Designing a minibinder for glycine cleavage system H protein

The binder covers a patch of the glycine cleavage system H protein from Carnobacteriaceae where strands and loops present valines and a phenylalanine among acidic side chains. All structures here are computed, and each outcome is a forecast of how binding changes, never a measurement.

Target sequence: MTEKKRYYTEEHEWVEIIEGNTARVGITEHAQEQLGDIVFVDYTSDLQEVAVGDDIVTVESVKSVSDVYAPVSGTVTKQNEQLADAPETVNVSAMDQGWMIEMEISDPSELKHLMDEEAYQAFLAEEEA

Starting binder, 72 residues: SDEEREEYKERLERIFRKLLQRYHRTLAEFEEYIEEHGNDPDDPEVREFRAKLDWLEYQLEEIYDILEEMNQ

Predicted complex (target, then binder):
């Protein structure tokens, strides 16, 4: 039985382990709230091998543009093609249907540097203070 | 700055054009659908088309209002 587990960055990205080293990446509910209505999700050209911190996606709203960074190193295996025609999916389902890439993690030890759910909620509470 | 304002305006104009194209494509698909299946408000497909069109119209109106204010 594979248990799904989520990790978070200070840039408000999430990584969810689906099975083994296969993971999905997106932005958090907080991030989509800060952006407002998302009108485009644009993937980096030739997105295949990424290192932690590489630009993978640019998210565009009427108000702003924000880059999404690879939270871990690995090989990008899928892009969420639904977001080309329905970018608002990120607003309504950021943590589920709004995933942006699927990848094979090359260095799972990088996950140790990320926040779990509890740490992320504490992080958000301090930013709001 | 004048440069930042102009860049923002150009970005909004680009967004407007892309969303308008998506609106027209979605509207054409909706019109084709209702011609074949009817415009039943309880049909999930009709509801989905209307939601997409409402969302697009809202975004287009928001952008138009911002651009109009910038051209005062």
């Amino acid at each position: 039985m594979t248990e799904k587990k989520r990790y978070y960055t200070e840039e408000h990205e999430w990584v969810e382990i689906i099975e083994g080293n296969t993971a999905r990446v997106g932005i958090t509910e907080h991030a989509q709230e800060q952006l407002g209505d998302i009108v485009f999700v644009d993937y980096t050209s030739d997105l295949q091998e990424v290192a932690v911190g590489d630009d993978i996606v640019t998210v565009e709203s009427v108000k702003s543009v924000s880059d999404v960074y690879a939270p871990v190193s690995g090989t990008v295996t899928k892009q969420n093609e639904q977001l080309a025609d329905a970018p608002e999916t990120v607003n309504v389902s950021a943590m589920d249907q709004g995933w942006m890439i699927e990848m094979e993690i090359s260095d799972p030890s990088e996950l140790k540097h990320l926040m779990d759910e509890e740490a992320y909620q504490a992080f958000l509470a301090e930013e709001e203070a | 700055s004048d440069e930042e304002r102009e860049e923002y305006k150009e970005r909004l104009e680009r967004i407007f054009r892309k969303l308008l194209q998506r609106y027209h494509r979605t509207l054409a698909e909706f019109e084709e659908y209702i011609e074949e299946h009817g415009n039943d408000p309880d049909d999930p497909e009709v509801r989905e088309f209307r939601a997409k069109l409402d969302w697009l119209e809202y975004q287009l109106e928001e952008i138009y209002d911002i651009l109009e204010e910038m051209n005062q």

The binder's first helix lies against target Val39, Phe40, Glu60 and Val62, while its second reaches Asp37, Val39, Val62 and Glu88. Each round makes replacements in the best binder so far, the incumbent, and is judged against it.

Round 1. What does I15V+L19F do? Result: The modelled interface deteriorates sharply, and the variant cannot be placed reliably. Binder Ile15 rests on target Val39, Phe40 and Glu60, and binder Leu19 on Val39. Shrinking one while enlarging the other may spoil their shared fit.

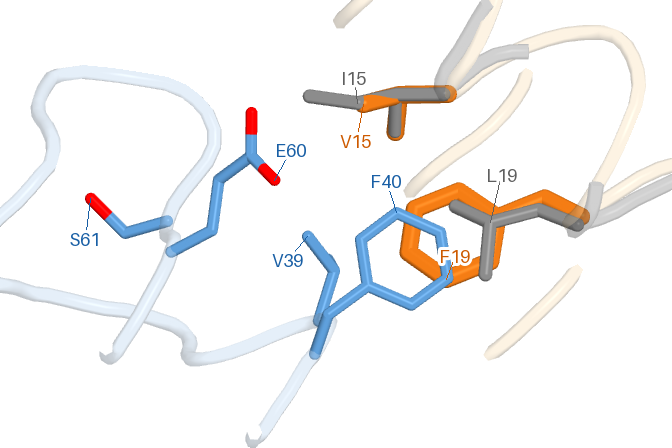
I15V+L19F laid onto the incumbent's pose near target Val39, Phe40 and Glu60, with old side chains gray, new ones orange and target residues blue. The close-ups each come from a single predicted structure, whose polar contacts are dashed; the discussion ignores those that don't recur across predictions.

Round 2. How does R11K fare? Result: It is computed to be unfavorable, with an uncertain pose. Binder Arg11 forms a salt bridge with target Glu60, hydrogen-bonds to the backbone of Ser61 and Val62, and touches Val65. Lysine keeps the charge but probably cannot span these partners as arginine's broad guanidinium group does.

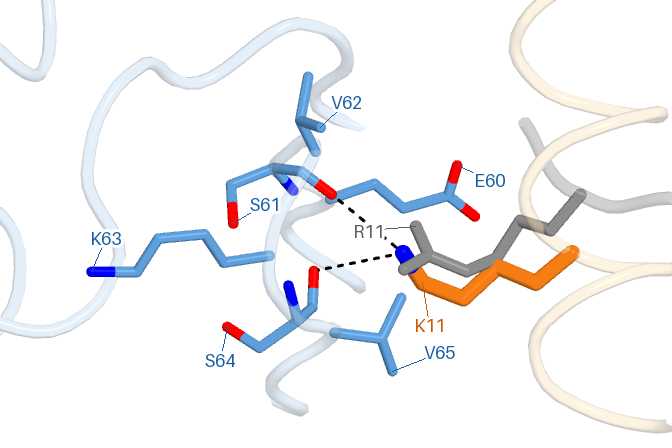
R11K beside target Glu60, Ser61, Val62 and Val65.

Round 3. What follows from L12F+R22N? Result: The modelled interface deteriorates, and no dependable pose emerges. Binder Leu12 sits against target Val62, while binder Arg22 only grazes the region around Phe40 and Asp85. Crowding by the ring or loss of arginine's reach could be responsible.

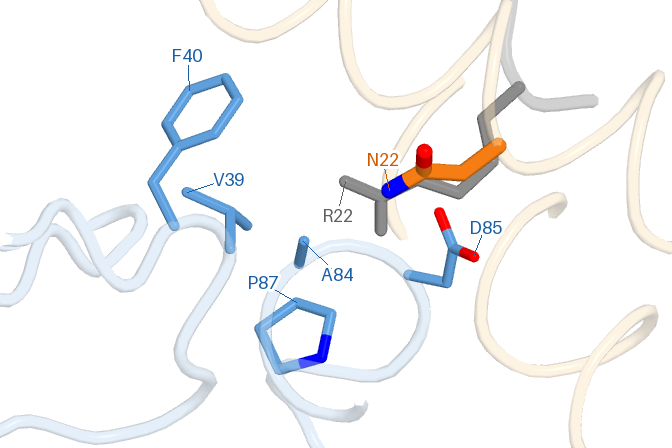
R22N near target Val39, Phe40, Asp85 and Pro87.

Round 4. What about R11L+R14K? Result: The pair is computed to be unfavorable, leaving the placement in doubt. Both binder arginines form salt bridges with target Glu60. Leucine offers neither charge nor side-chain hydrogen bonds, so a cost at position 11 is plausible, as in round 2.

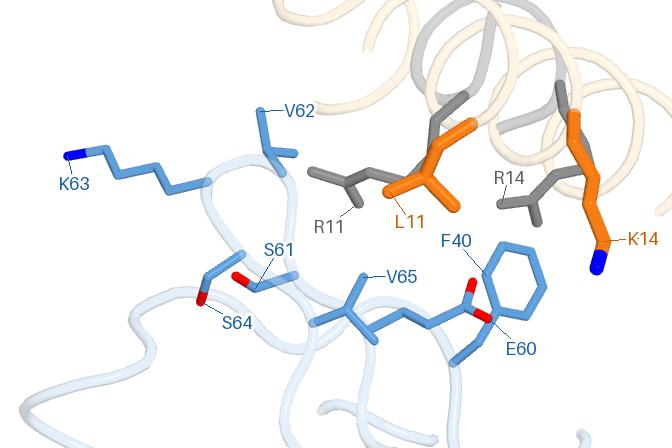
R11L+R14K near target Glu60, Ser61 and Val62.

Round 5. What is the effect of I63W? Result: The computed effect is strongly unfavorable, and the pose becomes unreliable. Binder Ile63, on the second helix, contacts target Val62, as does binder Leu12. Tryptophan is probably too large for this shared space.

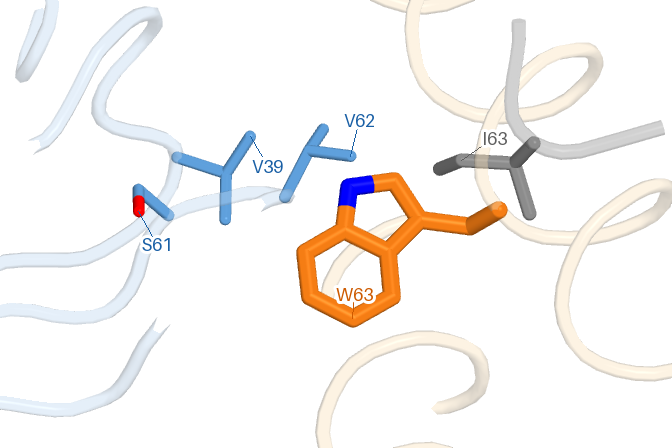
I63W near target Val39, Ser61 and Val62.

Round 6. How does Q59N+I63E compare? Result: The modelled interface deteriorates greatly, with no trustworthy pose. Binder Gln59 hydrogen-bonds to target Asp37, and asparagine retains an amide. Glutamate at 63 would press a charge against the nonpolar target Val62, making it the likelier cause.

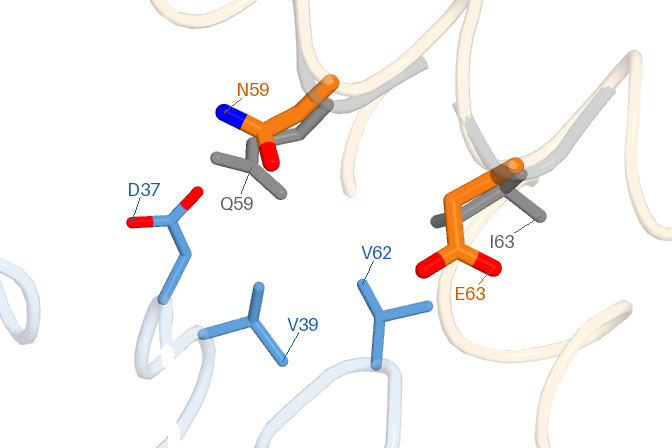
Q59N+I63E laid onto the incumbent's pose near target Asp37, Val39 and Val62.

Round 7. What comes of L12F+K18R? Result: This combination is computed to be unfavorable, and its pose is uncertain. Binder Lys18 lies against target Phe40, a role arginine could also fill. L12F recurs from round 3, suggesting that a ring fits poorly beside target Val62, though it is never tested alone.

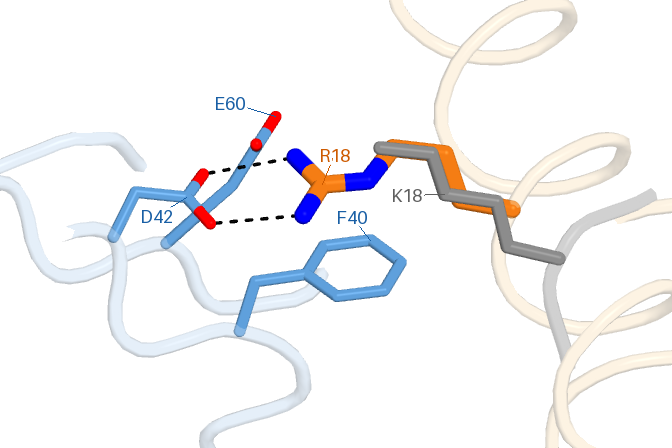
K18R near target Phe40, Asp42 and Glu60.

Round 8. What does R14K+I15V change? Result: The computed effect is roughly neutral, so the starting design stays. Binder Lys14 loses the salt bridge to target Glu60, and Val15 keeps only Phe40. Binder Arg22 perhaps compensates by contacting target Asp85 and hydrogen-bonding to its backbone. Tolerance here points toward L19F and R11L as the liabilities in rounds 1 and 4.

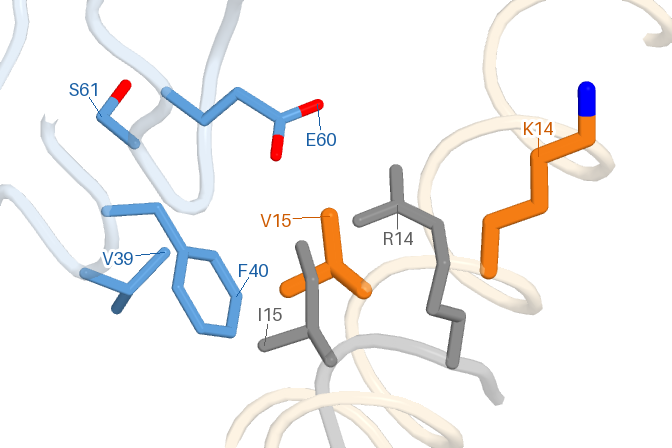
R14K+I15V near target Val39, Phe40 and Glu60.

Round 9. How does W55F+Q59N fare? Result: The modelled interface improves, and this becomes the incumbent. Binder Phe55 keeps tryptophan's contacts with target Val39 and Glu88 and adds Asp37. Binder Asn59 preserves the hydrogen bond to Asp37 and now nestles against it too. The smaller side chains may let the second helix sit closer, but their contributions cannot be separated.

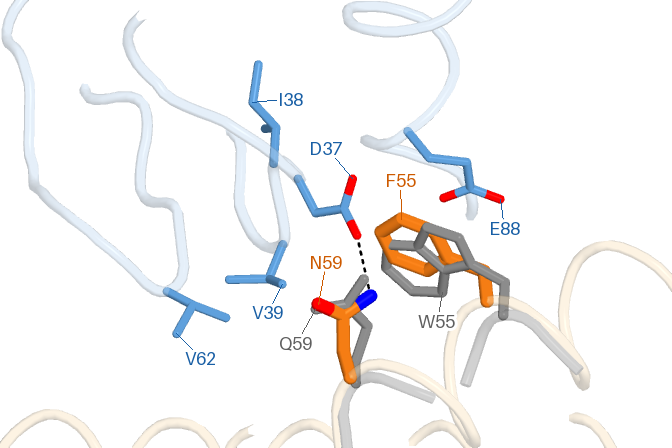
W55F+Q59N near target Asp37, Val39 and Glu88.

Round 10. What happens with L19W+R22I? Result: The computed change is heavily unfavorable, without a credible pose. In the incumbent, binder Leu19 touches target Val39, while binder Arg22 hydrogen-bonds to the Val39 backbone and leans on Pro87. Isoleucine cannot make that bond, and a ring at 19 may crowd the site, as suspected in round 1.

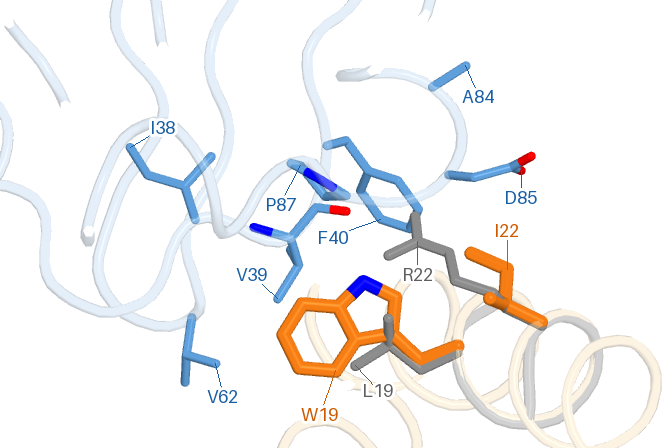
L19W+R22I laid onto the incumbent's pose near target Val39, Phe40 and Pro87.

Round 11. What does K52Y do? Result: The modelled interface deteriorates severely, and the placement is unresolved. Binder Lys52 only brushes target Asp85, Ala86 and Glu88, which hardly explains so large an effect. Its positive charge may matter near these acids, or tyrosine may not fit.

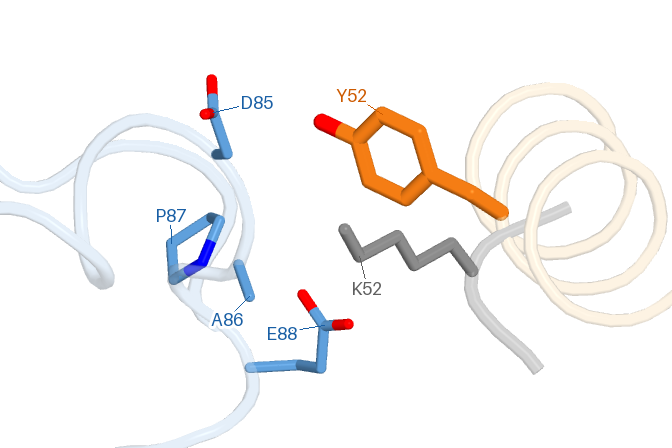
K52Y near target Asp85, Ala86 and Glu88.

Round 12. How does R14H+Y58N compare? Result: It is computed to be unfavorable. Binder His14 loses the salt bridge to target Glu60, and Asn58 lacks tyrosine's faint contact with target Asp37. Round 8 gives up the same bridge with little net effect, so that loss is an incomplete explanation.

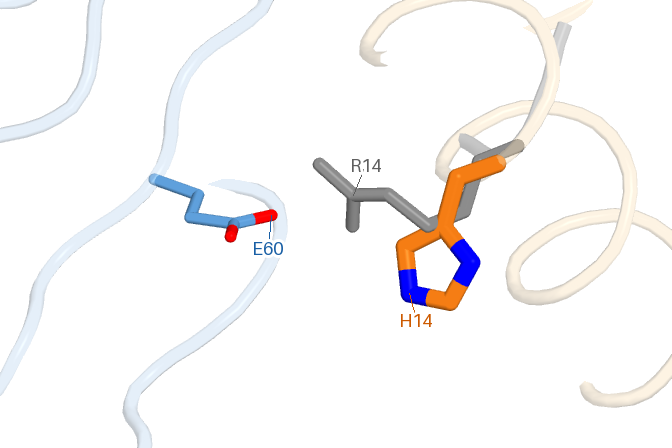
R14H beside target Glu60.

Round 13. What follows from F16Y+L56I? Result: The modelled interface improves, and both replacements are carried forward. Neither position touches the target consistently, before or after, although binder Asn59 gains contact with target Val39. A shift in how the helices pack together is possible, but the contacts leave the cause open.

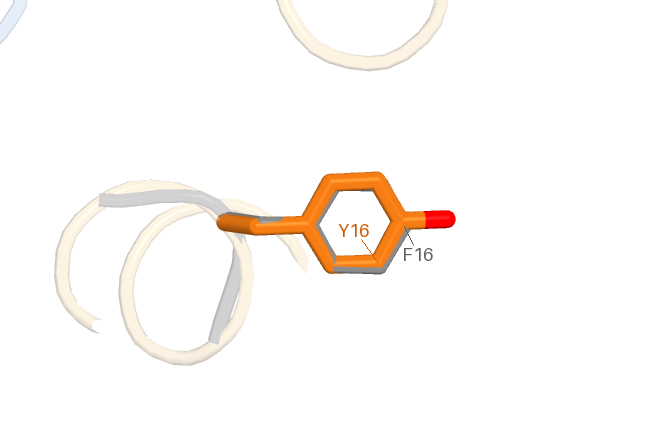
F16Y, with no target residue close enough to be drawn.

Round 14. What about K18R alone? Result: It is computed to be favorable and joins the incumbent. Binder Arg18 stays against target Phe40 and adds a salt bridge to Asp42, probably through its longer reach. Binder Phe55 gains target Ile38 and Asn59 gains target Val62, while binder Ile15 and Arg22 lose Phe40. This strengthens the case against L12F in round 7, though the background differs.

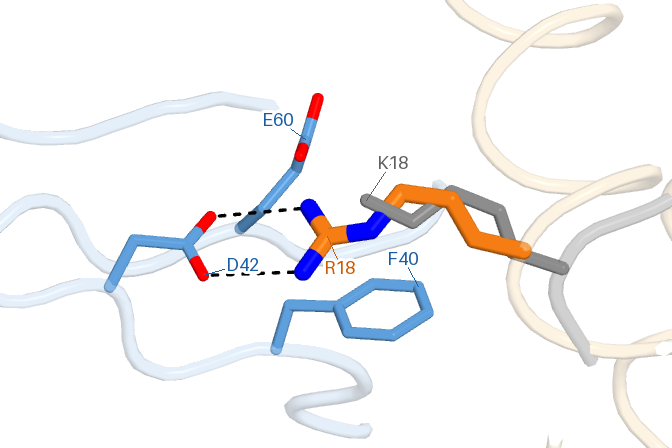
K18R near target Phe40, Asp42 and Glu60.

Round 15. What is the effect of E62Q? Result: The modelled interface holds about level, and the incumbent stays. Binder Glu62 touches target Val62, a contact that both Gln62 and binder Asn59 lack in the variant. These contacts, and the negative charge, seem to matter little.

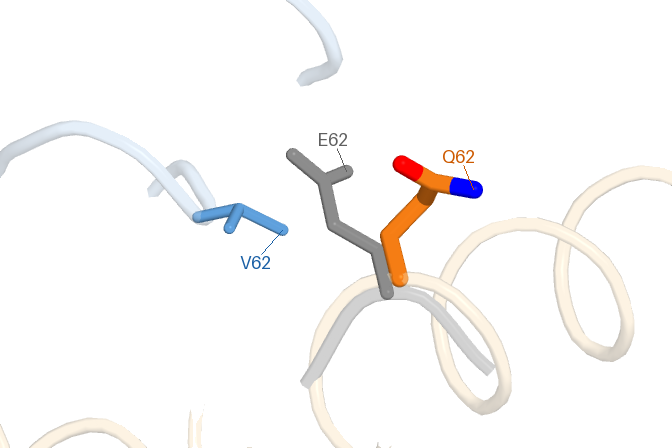
E62Q beside target Val62.

Round 16. How does E62K fare? Result: The computed effect is essentially neutral, and Glu62 is retained. Binder Lys62 keeps target Val62 and forms a salt bridge with Asp37, while binder Arg22 hydrogen-bonds to the backbone of target Ala84. However, binder Phe55 loses target Val39 and Asn59 loses target Val62, so gains and losses may cancel.

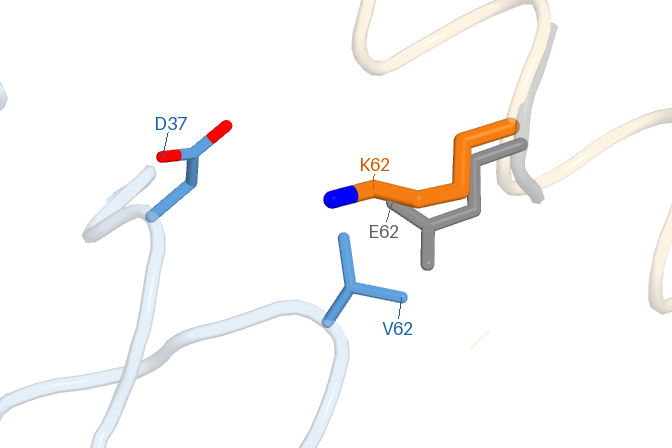
E62K near target Asp37 and Val62.

Round 17. What comes of I15L+Y58R? Result: The pair is computed to be favorable and becomes the incumbent. Binder Ile15 touches only target Glu60 by this stage, whereas Leu15 also reaches Val39, Phe40 and Val62. Binder Arg22 regains Phe40, hydrogen-bonds to the target Asp85 backbone and forms a salt bridge with Glu88. Arg58 has no lasting contact, while the old tyrosine skimmed Asp37. Leucine's more distant branch point may suit the patch, but arginine's charge could also help.

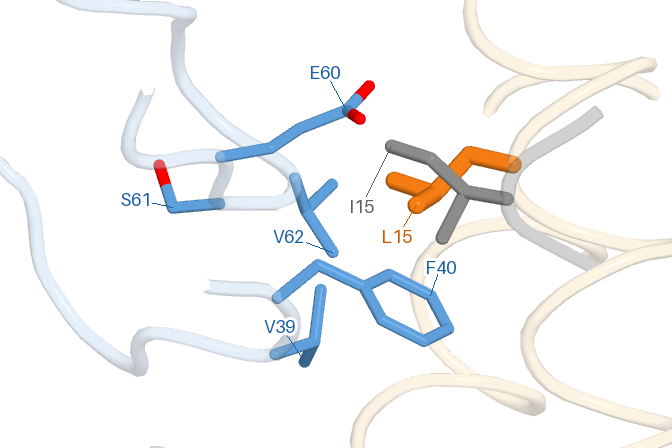
I15L near target Val39, Phe40, Glu60 and Val62.

The best design overall comes from round 17 and carries I15L+F16Y+K18R+W55F+L56I+Y58R+Q59N. Its modelled interface is confidently placed and greatly improved over the start.

Final binder: SDEEREEYKERLERLYRRLLQRYHRTLAEFEEYIEEHGNDPDDPEVREFRAKLDFIERNLEEIYDILEEMNQ

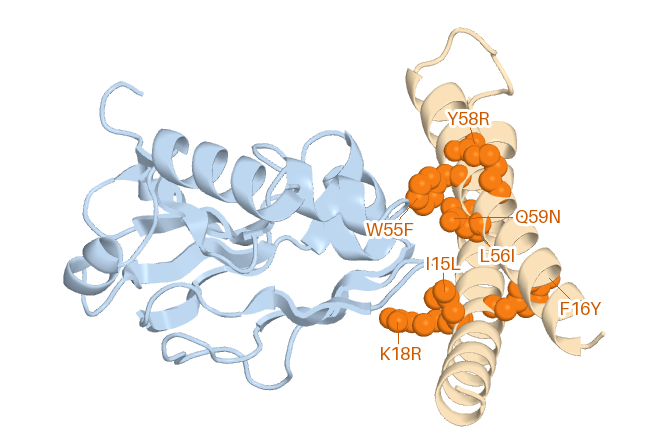
The final complex, with the target pale blue, the binder pale orange and side chains that differ from the start as orange spheres.

The predictions favor covering target Val39, Phe40 and Val62 with medium aliphatic side chains: leucine at binder positions 12, 15 and 19, and isoleucine at 63. Binder Phe55 and Asn59, favored as a pair, extend this cover to target Asp37, and binder Tyr8 hydrogen-bonds to the target Val62 backbone.

Around that center, the predictions favor arginines. Binder Arg11 engages target Glu60 and the adjoining loop backbone, Arg18 spans Phe40 and Asp42, and Arg22 reaches Glu88 and the backbone of Val39 and Asp85. Binder Arg25, never varied, also pairs with target Asp85.

They argue against aromatic rings at binder positions 12, 19, 52 and 63, an acid at 63, and replacing Arg11 or Arg22, though the evidence at 12, 19 and 22 and for the acid comes only from paired replacements. Binder position 62 tolerates either charge or a neutral amide, and a new salt bridge there brings no clear predicted gain.